Substitutions in a nanobody designed against an SH3 ligand-binding protein

The target was the ligand-binding protein SH3 from an Acidobacteriota bacterium, possibly a single domain of it.

Target sequence: MQTPHRKVRIKLEHRIEYPDPIRVEAGERVNVGREDADSPGWKWCKAADGREGWVPVELLSGEGAEATVLQDYSARELEVRPGEEVIVEEARHDWLLVRNGEGKRGWIPAWNTEPL

Starting nanobody, numbered sequentially along the chain: QVQLVESGGGLVQPGGSLRLSCAASGIDIRVAIVGWYRQAPGKQRELVARSISESNIKYADSVKGRFTISRDNDKSTVYLQMNSLKPEDTAVYYCNIKGFRLSVEKPDQSWGQGTQVTVSS

Modelled complex:
């Protein structure tokens, strides 16, 4: 039996401007770069296929310039419009991994949402 | 085109208060990281306050309990309420707004021209 995920309503539009971010599977090695002082909890990573993106630090195992990814992860963002209701699957460092009514998944800023 | 205009600076006595405003145009501040920085003569620019999200606000240790960052999204304006001002708070104060996207390493950011705050007898 699966615990129901909470739903939120979109109050602010989120558009995708950069369509090819990092996508990795558990066990993949990535090059690990800088952390952003203004958005703690994320590290800039590069996968073997050359895709790049911010990855939550808790999903990285290892030290220094390389890490093993601990779970499947994509930095894909989801395009959403005000009034949509979406299912929250994860919450990490002020971002929500959500699923819309069409079954598409991606990250949106938590600031773009409100509780039902 | 993003434009940021700070106001509300001035001369104030120690212990006094000022409220700085940063009017933003050309950007939706609801989805932005907003902040205030300051630079005193001969010093490097330093963070004063940053609002990353509604629930994630960071202050420099030197201003905690005295300064409050806030926003009015309807007016597209960021505020810095400064209370219990001290001579060491004297600086030019700058508004900063930047995006954060999971696929962008170095997001665009914008700075205002600055507003002078002077705390003196």
């Amino acid at each position: 039996m699966q615990t129901p995920h909470r739903k939120v309503r979109i109050k602010l539009e989120h558009r995708i401007e950069y369509p090819d971010p990092i996508r990795v599977e558990a066990g993949e090695r990535v090059n690990v770069g800088r952390e952003d002082a203004d958005s703690p909890g994320w590290k800039w990573c590069k996968a073997a296929d050359g895709r790049e993106g911010w990855v939550p630090v808790e999903l990285l195992s290892g030290e220094g310039a390389e890490a093993t990814v601990l779970q499947d992860y994509s930095a894909r963002e989801l395009e959403v419009r005000p009034g949509e209701e979406v299912i929250v699957e994860e919450a990490r460092h002020d971002w929500l991994l959500v699923r819309n009514g069409e079954g598409k998944r991606g990250w949106i800023p938590a600031w773009n949402t409100e509780p039902l | 085109q993003v434009q940021l205009v700070e106001s509300g600076g001035g001369l104030v006595q120690p212990g006094g208060s000022l409220r700085l405003s940063c009017a933003a145009s050309g950007i939706d501040i609801r989805v932005a990281i907003v902040g205030w920085y300051r630079q005193a003569p001969g010093k490097q620019r330093e963070l004063v306050a940053r609002s990353i999200s509604e629930s994630n606000i960071k202050y420099a240790d030197s201003v905690k309990g005295r300064f409050t960052i806030s926003r009015d999204n309807d007016k597209s304006t960021v505020y810095l309420q400064m209370n219990s001002l001290k001579p060491e708070d004297t600086a030019v104060y700058y508004c900063n707004i930047k995006g954060f996207r999971l696929s962008v390493e170095k997001p665009d950011q914008s700075w205002g021209q600055g507003t002078q705050v002077t705390v003196s007898s």

All structures and effects on binding described here were computational predictions, not measurements.

In step 1, the prediction for F100Y+L102D+V104I was that binding fell sharply. No reliable complex emerged. In the starting design, which remained the baseline, these CDR3 residues lay against an aromatic surface: F100 on target W42, W54 and W95, L102 on W42, W95 and W107, and V104 on Y18. Placing a carboxylate among tryptophans, close to target E77, was a plausible cost.

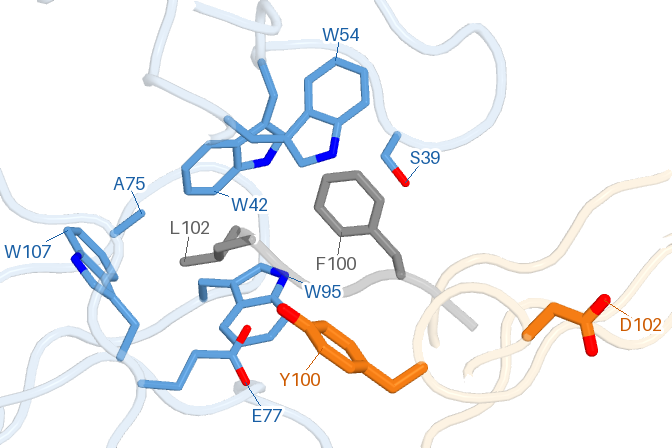
L102D and F100Y laid onto the earlier pose near target W42, W54, W95 and W107, with old side chains gray, new ones orange and target residues blue. Only one of the repeated predictions is pictured each time, with dashes for its possible hydrogen bonds; the text goes by what most predictions agree on, which may be fewer bonds.

In step 2, judged against the baseline, the modelled hold of S53I+N56L+L102M was looser. M102 reproduced the leucine's contacts. In CDR2, however, position 53 moved from target W111 to D94, and L56 could not keep the asparagine's hydrogen bond to D94. Offering that carboxylate a hydrocarbon in place of a polar partner may have contributed.

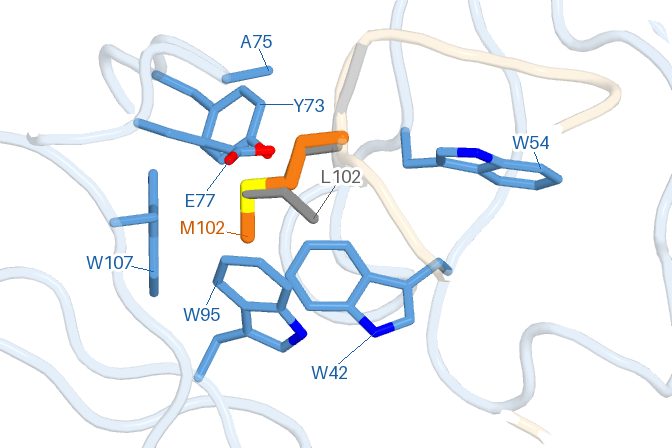
L102M with target W42, W54, E77, W95 and W107.

Following R101E+L102W in step 3, the nanobody was predicted to bind far more weakly. Its placement became uncertain. R101 had formed salt bridges with target E17 and E77, which a glutamate would repel, and tryptophan may have been too bulky for the leucine's site.

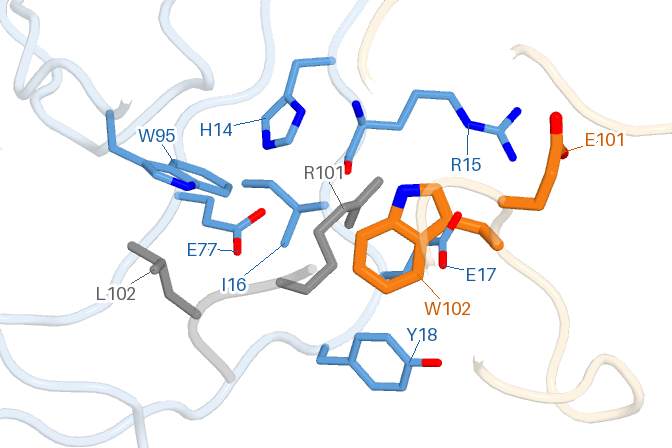
L102W and R101E laid onto the earlier pose near target E17, E77 and W95.

In step 4, F100W+S103T+E105I made a looser binder than the baseline in the model. T103 added contact with target Y18, but W100 lost W54. In CDR3, I105 still rested on target R34 and W44 but lacked the glutamate's hydrogen bonds to both, suggesting that packing alone was insufficient there.

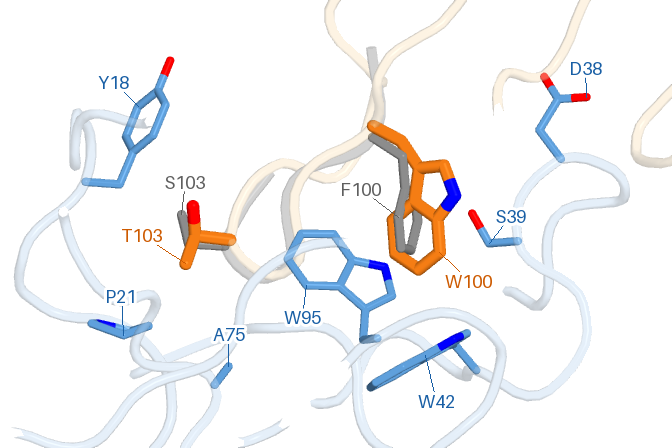
F100W and S103T with target Y18, P21, W42 and W95.

Taken together, the step 5 substitutions R50S+V104E+E105G were predicted to disfavor binding. Shortening R50 in CDR2 removed its salt bridge with target D38. E104 stayed on target Y18 but lost the backbone hydrogen bond to W54, while G105 gave up R34 and only grazed W44. Any of these losses could have mattered.

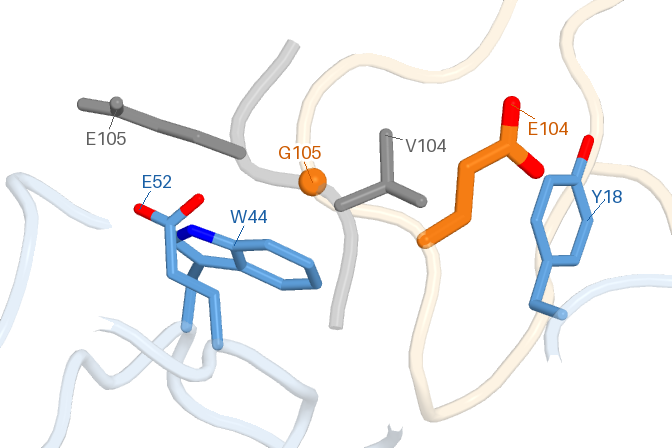
E105G and V104E with target Y18 and W44, the old binder laid onto the new pose.

For S53R+F100L+S103F in step 6, computed binding was down. R53 gained a salt bridge with target D94, and F103 reached E77 as well as P21. However, L100 left the phenylalanine's site for target W111, and binder N56 and K98 lost polar contacts with target D94 and D36, respectively. The gains apparently did not compensate.

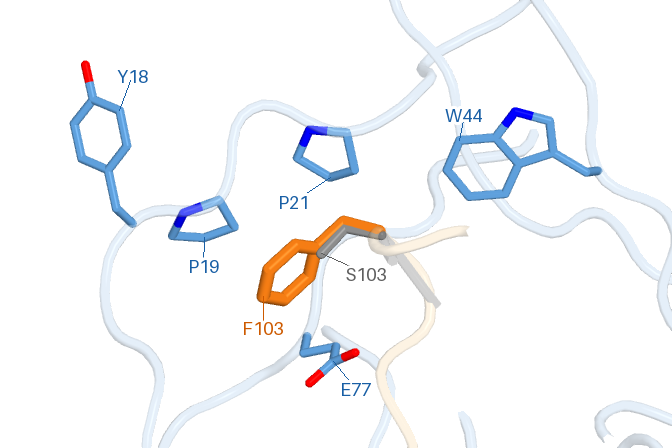
S103F with target Y18, P21 and E77.

In step 7, the predicted hold of R30L+S55D+K98L was much looser than the baseline's. The variant could not be placed with confidence. R30 in CDR1 had rested on target L12, S55 had skimmed D94, and K98 in CDR3 had paired with D36 and D38. Removing positive charges and adding a negative one probably suited this acidic surface poorly.

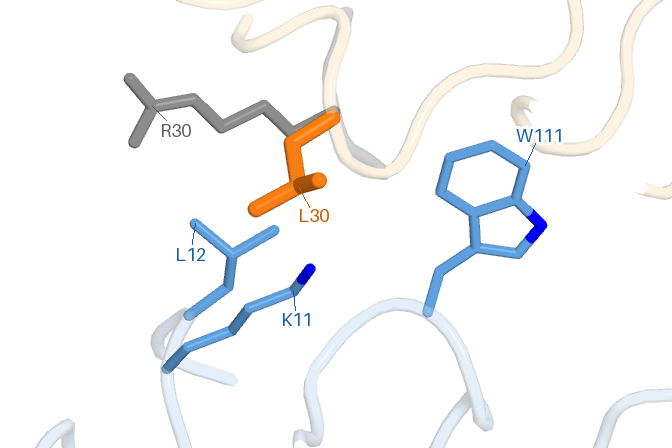
R30L laid onto the earlier pose near target K11, L12 and W111.

After R30E+V31I+Q109E in step 8, the nanobody was expected to bind much more weakly. No dependable pose was found. R30 and V31 had both touched target L12, whereas Q109 in CDR3 had no stable partner. The charge reversal at position 30 was a possible cause, but these sparse contacts did not explain so large a loss.

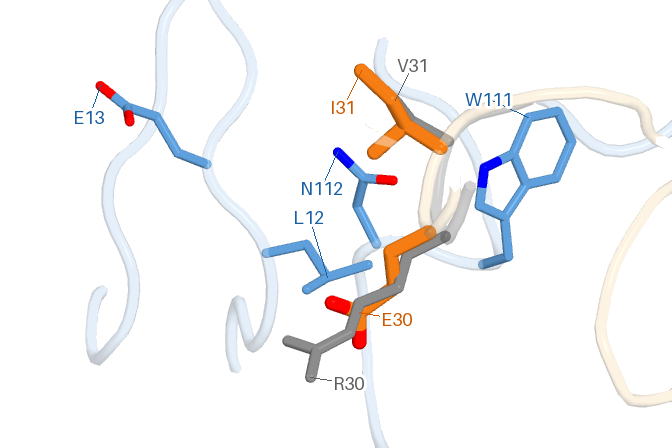
V31I and R30E with target L12, E13 and W111.

In step 9, R50Y+F100L+K106P gave a far looser predicted binder. The model settled on no clear arrangement. Tyrosine could not replace the salt bridge from R50 to target D38, leucine removed an aromatic ring from among the target's tryptophans, and proline may have constrained CDR3 where K106 had brushed target R34.

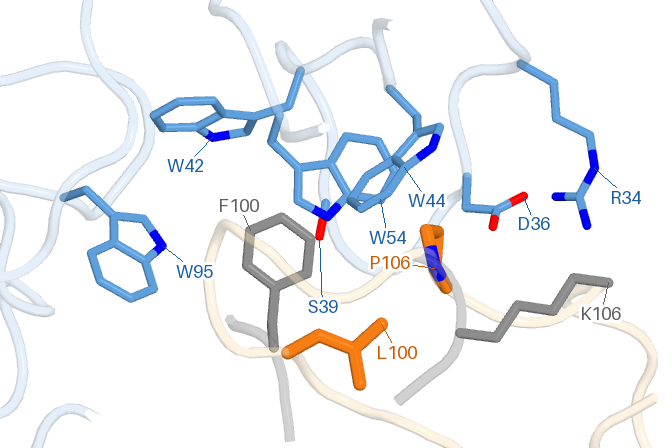
F100L and K106P with target R34, W42, W54 and W95.

As a set, I52L+N56W+F100M in step 10 appeared to favor binding in the prediction. L52 moved from target D38 to W111, and W56 exchanged a hydrogen bond with D94 for packing on D94, A110 and W111. M100 retained only target S39 and W95. Binder I33 also shifted onto W111, while framework Y37 gained a hydrogen bond to D38 and R50 lost its salt bridge. The nonpolar cluster around target W111 plausibly drove the gain, although no substitution was tested alone. This variant became the baseline.

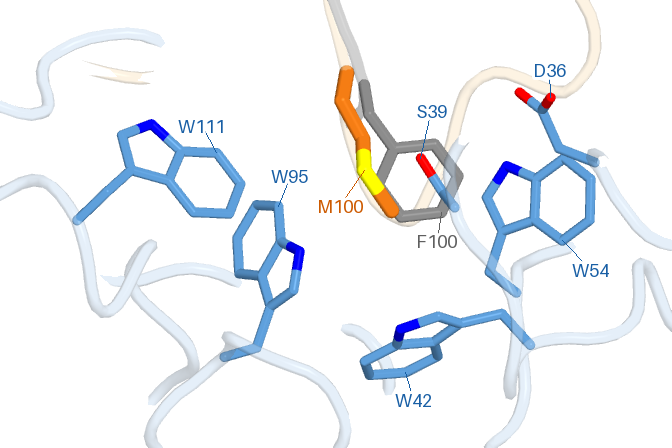
F100M with target S39, W42, W95 and W111.

In step 11, the computed result for A32K+I33V+R101S was that binding rose. In CDR1, K32 came within light reach of target E17, where alanine had made no lasting contact, and V33 stayed on W111. S101 replaced the arginine's hydrogen bond to target H14 and salt bridge to E77 with a hydrogen bond to E77, so a positive charge was evidently dispensable there. Binder R50 regained its salt bridge with target D38, which may have offset contacts lost elsewhere. These substitutions joined the baseline.

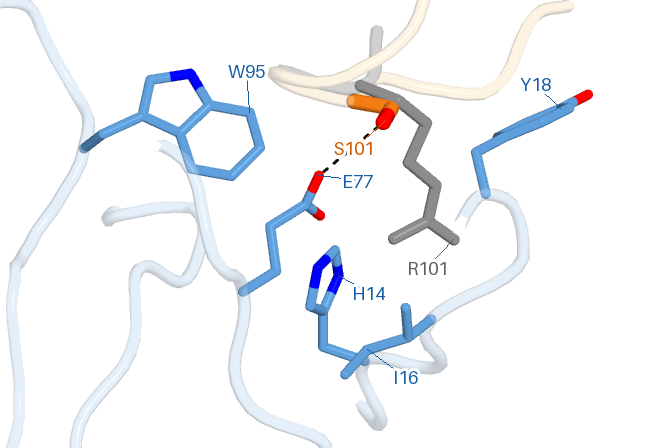
R101S with target H14, Y18 and E77.

Against this baseline, S53N+L102N+E105F in step 12 had a far looser modelled hold. No convincing complex formed. S53 had been peripheral, but N102 introduced a polar amide where leucine had met target W42, W95 and W107. Phenylalanine could reproduce neither the salt bridge from E105 to target R34 nor its hydrogen bond to W44.

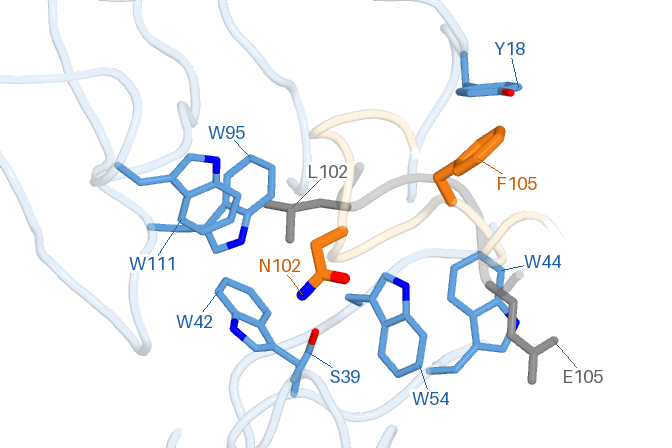
L102N and E105F laid onto the earlier pose near target W42, W44, W54 and W95.

Following G99E+Q109E in step 13, the nanobody was predicted to bind more strongly. Neither original CDR3 residue had a persistent partner, and E109 still had none. E99 and binder D108 now lay near the like charge of target E17. Framework L47 gained packing on target D38 and R50 a hydrogen bond to S39, but R50 and K98 lost their salt bridges with D38. These contacts did not readily explain the improvement. Both substitutions were carried into the baseline.

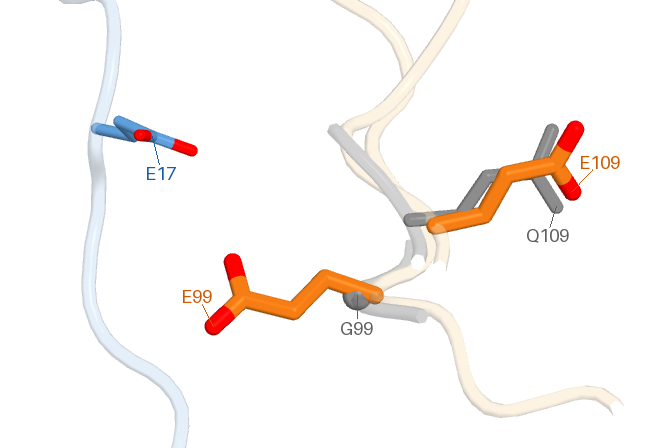
G99E and Q109E with target E17.

In step 14, R30Y+S53E+E105D was expected to make a much looser binder than the baseline. Its position on the target was unresolved. R30 and S53 had made only glancing contacts around target L12. Aspartate preserved the charge of E105 but may have been too short to engage both target R34 and W44.

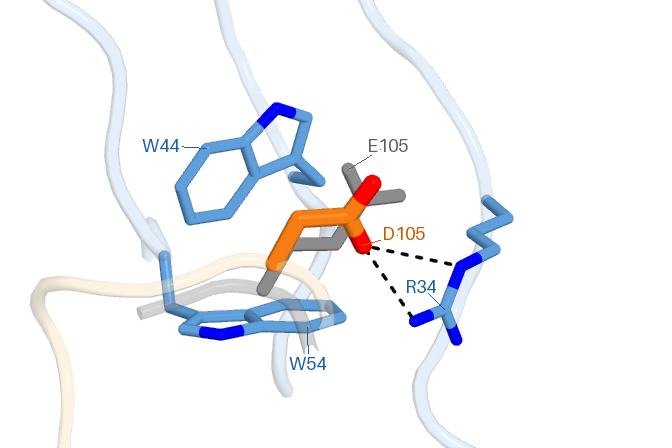
E105D with target R34, W44 and W54.

Taken together, W56I+K58H in step 15 strongly disfavored modelled binding. In CDR2, the smaller I56 kept target W111 but lost A110, and binder V33 also left W111. Histidine, shorter and mostly neutral, did not sustain the salt bridge from K58 to target D94. Both the nonpolar cluster and its neighboring charge pair therefore seemed important, although their effects were not separated.

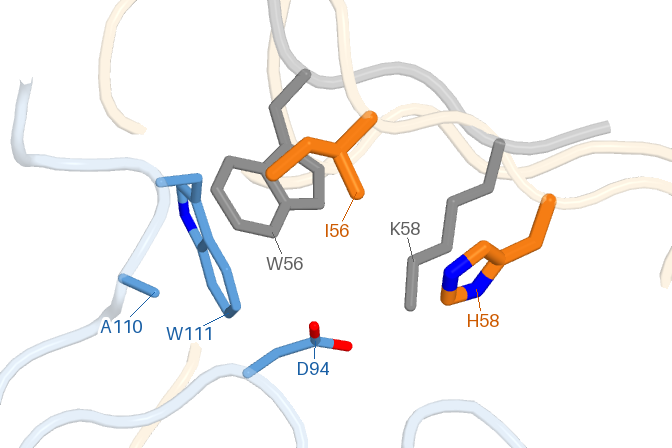
W56I and K58H with target D94, A110 and W111.

For S53A+L102W+E105W in step 16, predicted binding was sharply down. No trustworthy pose was obtained. Alanine removed only a marginally placed hydroxyl. The likelier costs were an indole crowding the target tryptophans around position 102 and the loss of the carboxylate that had engaged target R34 and W44.

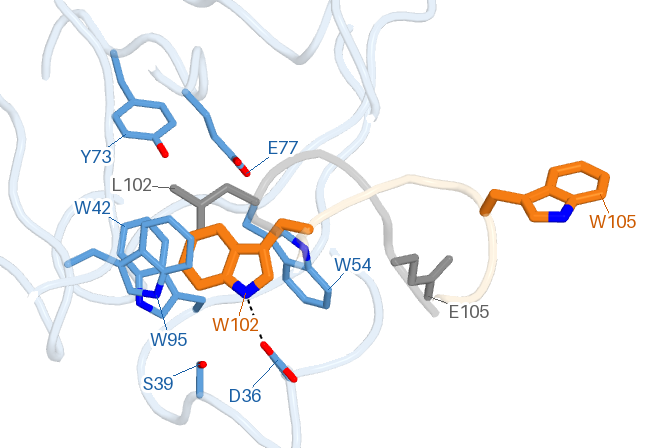
L102W and E105W with target W42, W54, E77 and W95.

In step 17, the computed hold of M100N+E105M was far looser than the baseline's. N100 touched target W95 in addition to the methionine's partner, W111, but brought a polar group to an aromatic surface. M105 kept packing on target W44 while losing the hydrogen bond to it and all contact with R34, again suggesting a need for glutamate.

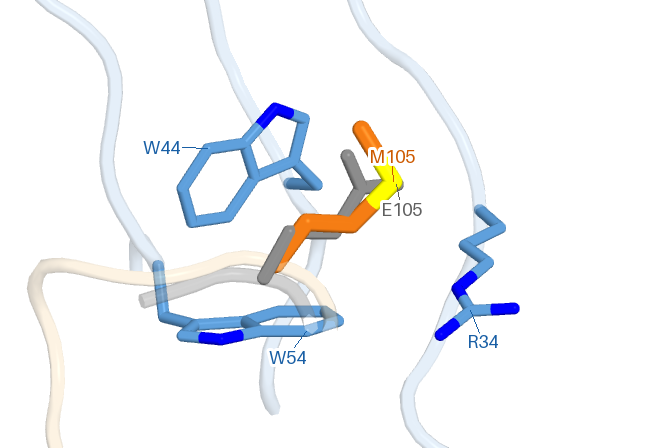
E105M with target R34, W44 and W54.

After V31L+L52Q+W56D in step 18, the nanobody was predicted to bind much more weakly. L31 packed on target L12, whereas valine had only skimmed E13, and the more polar Q52 remained on W111. D56 lost the tryptophan's packing on target A110 and W111 and sat near D94, so lost nonpolar surface and charge repulsion may both have contributed.

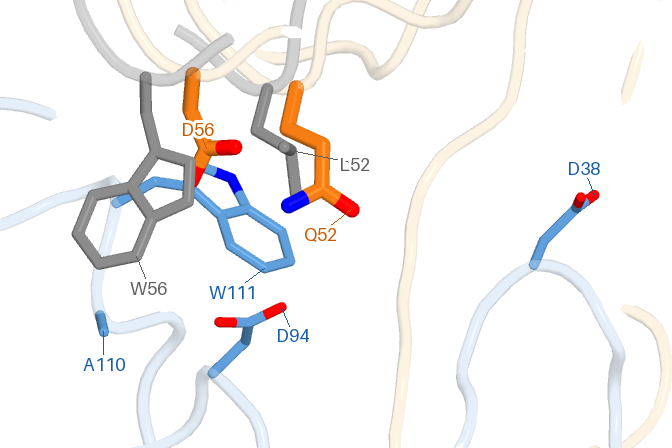
W56D and L52Q with target D38, D94, A110 and W111.

In step 19, S55Q+L102W yielded a far looser binder than the baseline in the prediction. The binding mode was poorly defined. S55 in CDR2 had made only slight contact with target K11, whereas L102 had been surrounded by W42, W54, E77, W95 and W107. Every variant carrying W102 lost its pose, consistent with a site too small for an indole.

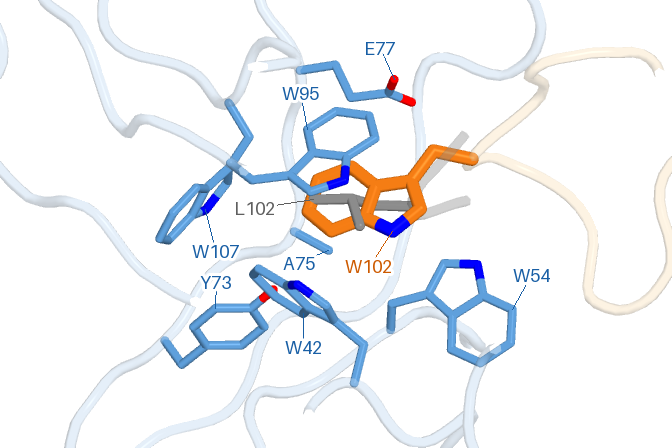
L102W with target W42, W54, E77, W95 and W107.

The best design was that of step 13, carrying A32K+I33V+I52L+N56W+G99E+F100M+R101S+Q109E. It had a confidently modelled interface and was predicted to bind far better than the starting nanobody.

Final sequence: QVQLVESGGGLVQPGGSLRLSCAASGIDIRVKVVGWYRQAPGKQRELVARSLSESWIKYADSVKGRFTISRDNDKSTVYLQMNSLKPEDTAVYYCNIKEMSLSVEKPDESWGQGTQVTVSS

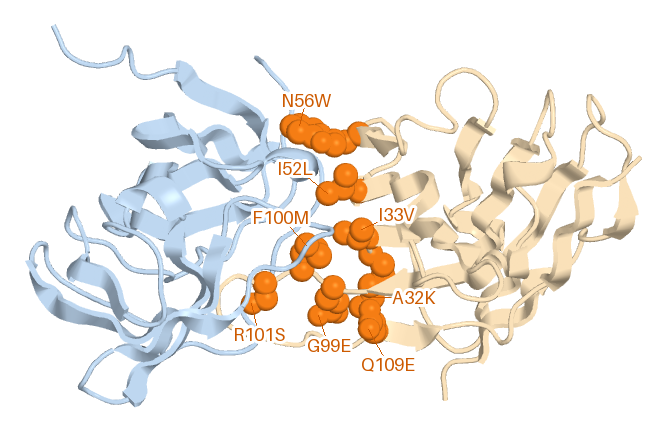
The final complex, with the target pale blue, the binder pale orange and side chains that differ from the start as orange spheres.

Overall, the predictions favored a CDR3 anchored by L102, a medium-sized aliphatic residue among target W42, W54, W95 and W107, and by E105, a full-length carboxylate reaching target R34 and W44. Backbone hydrogen bonds from positions 102 to 104 secured this stretch to target W54 and E77, and a small hydroxyl side chain sufficed at 101. They also favored nonpolar V33, L52, M100 and a large aromatic W56 around target W111, K58 opposite D94, and Y37, L47 and R50 around D38. The choices to avoid were bulky or polar residues at 102, replacement of E105 or R50, and smaller or acidic replacements for W56. Because substitutions were always made in combination, these individual preferences remained inferences.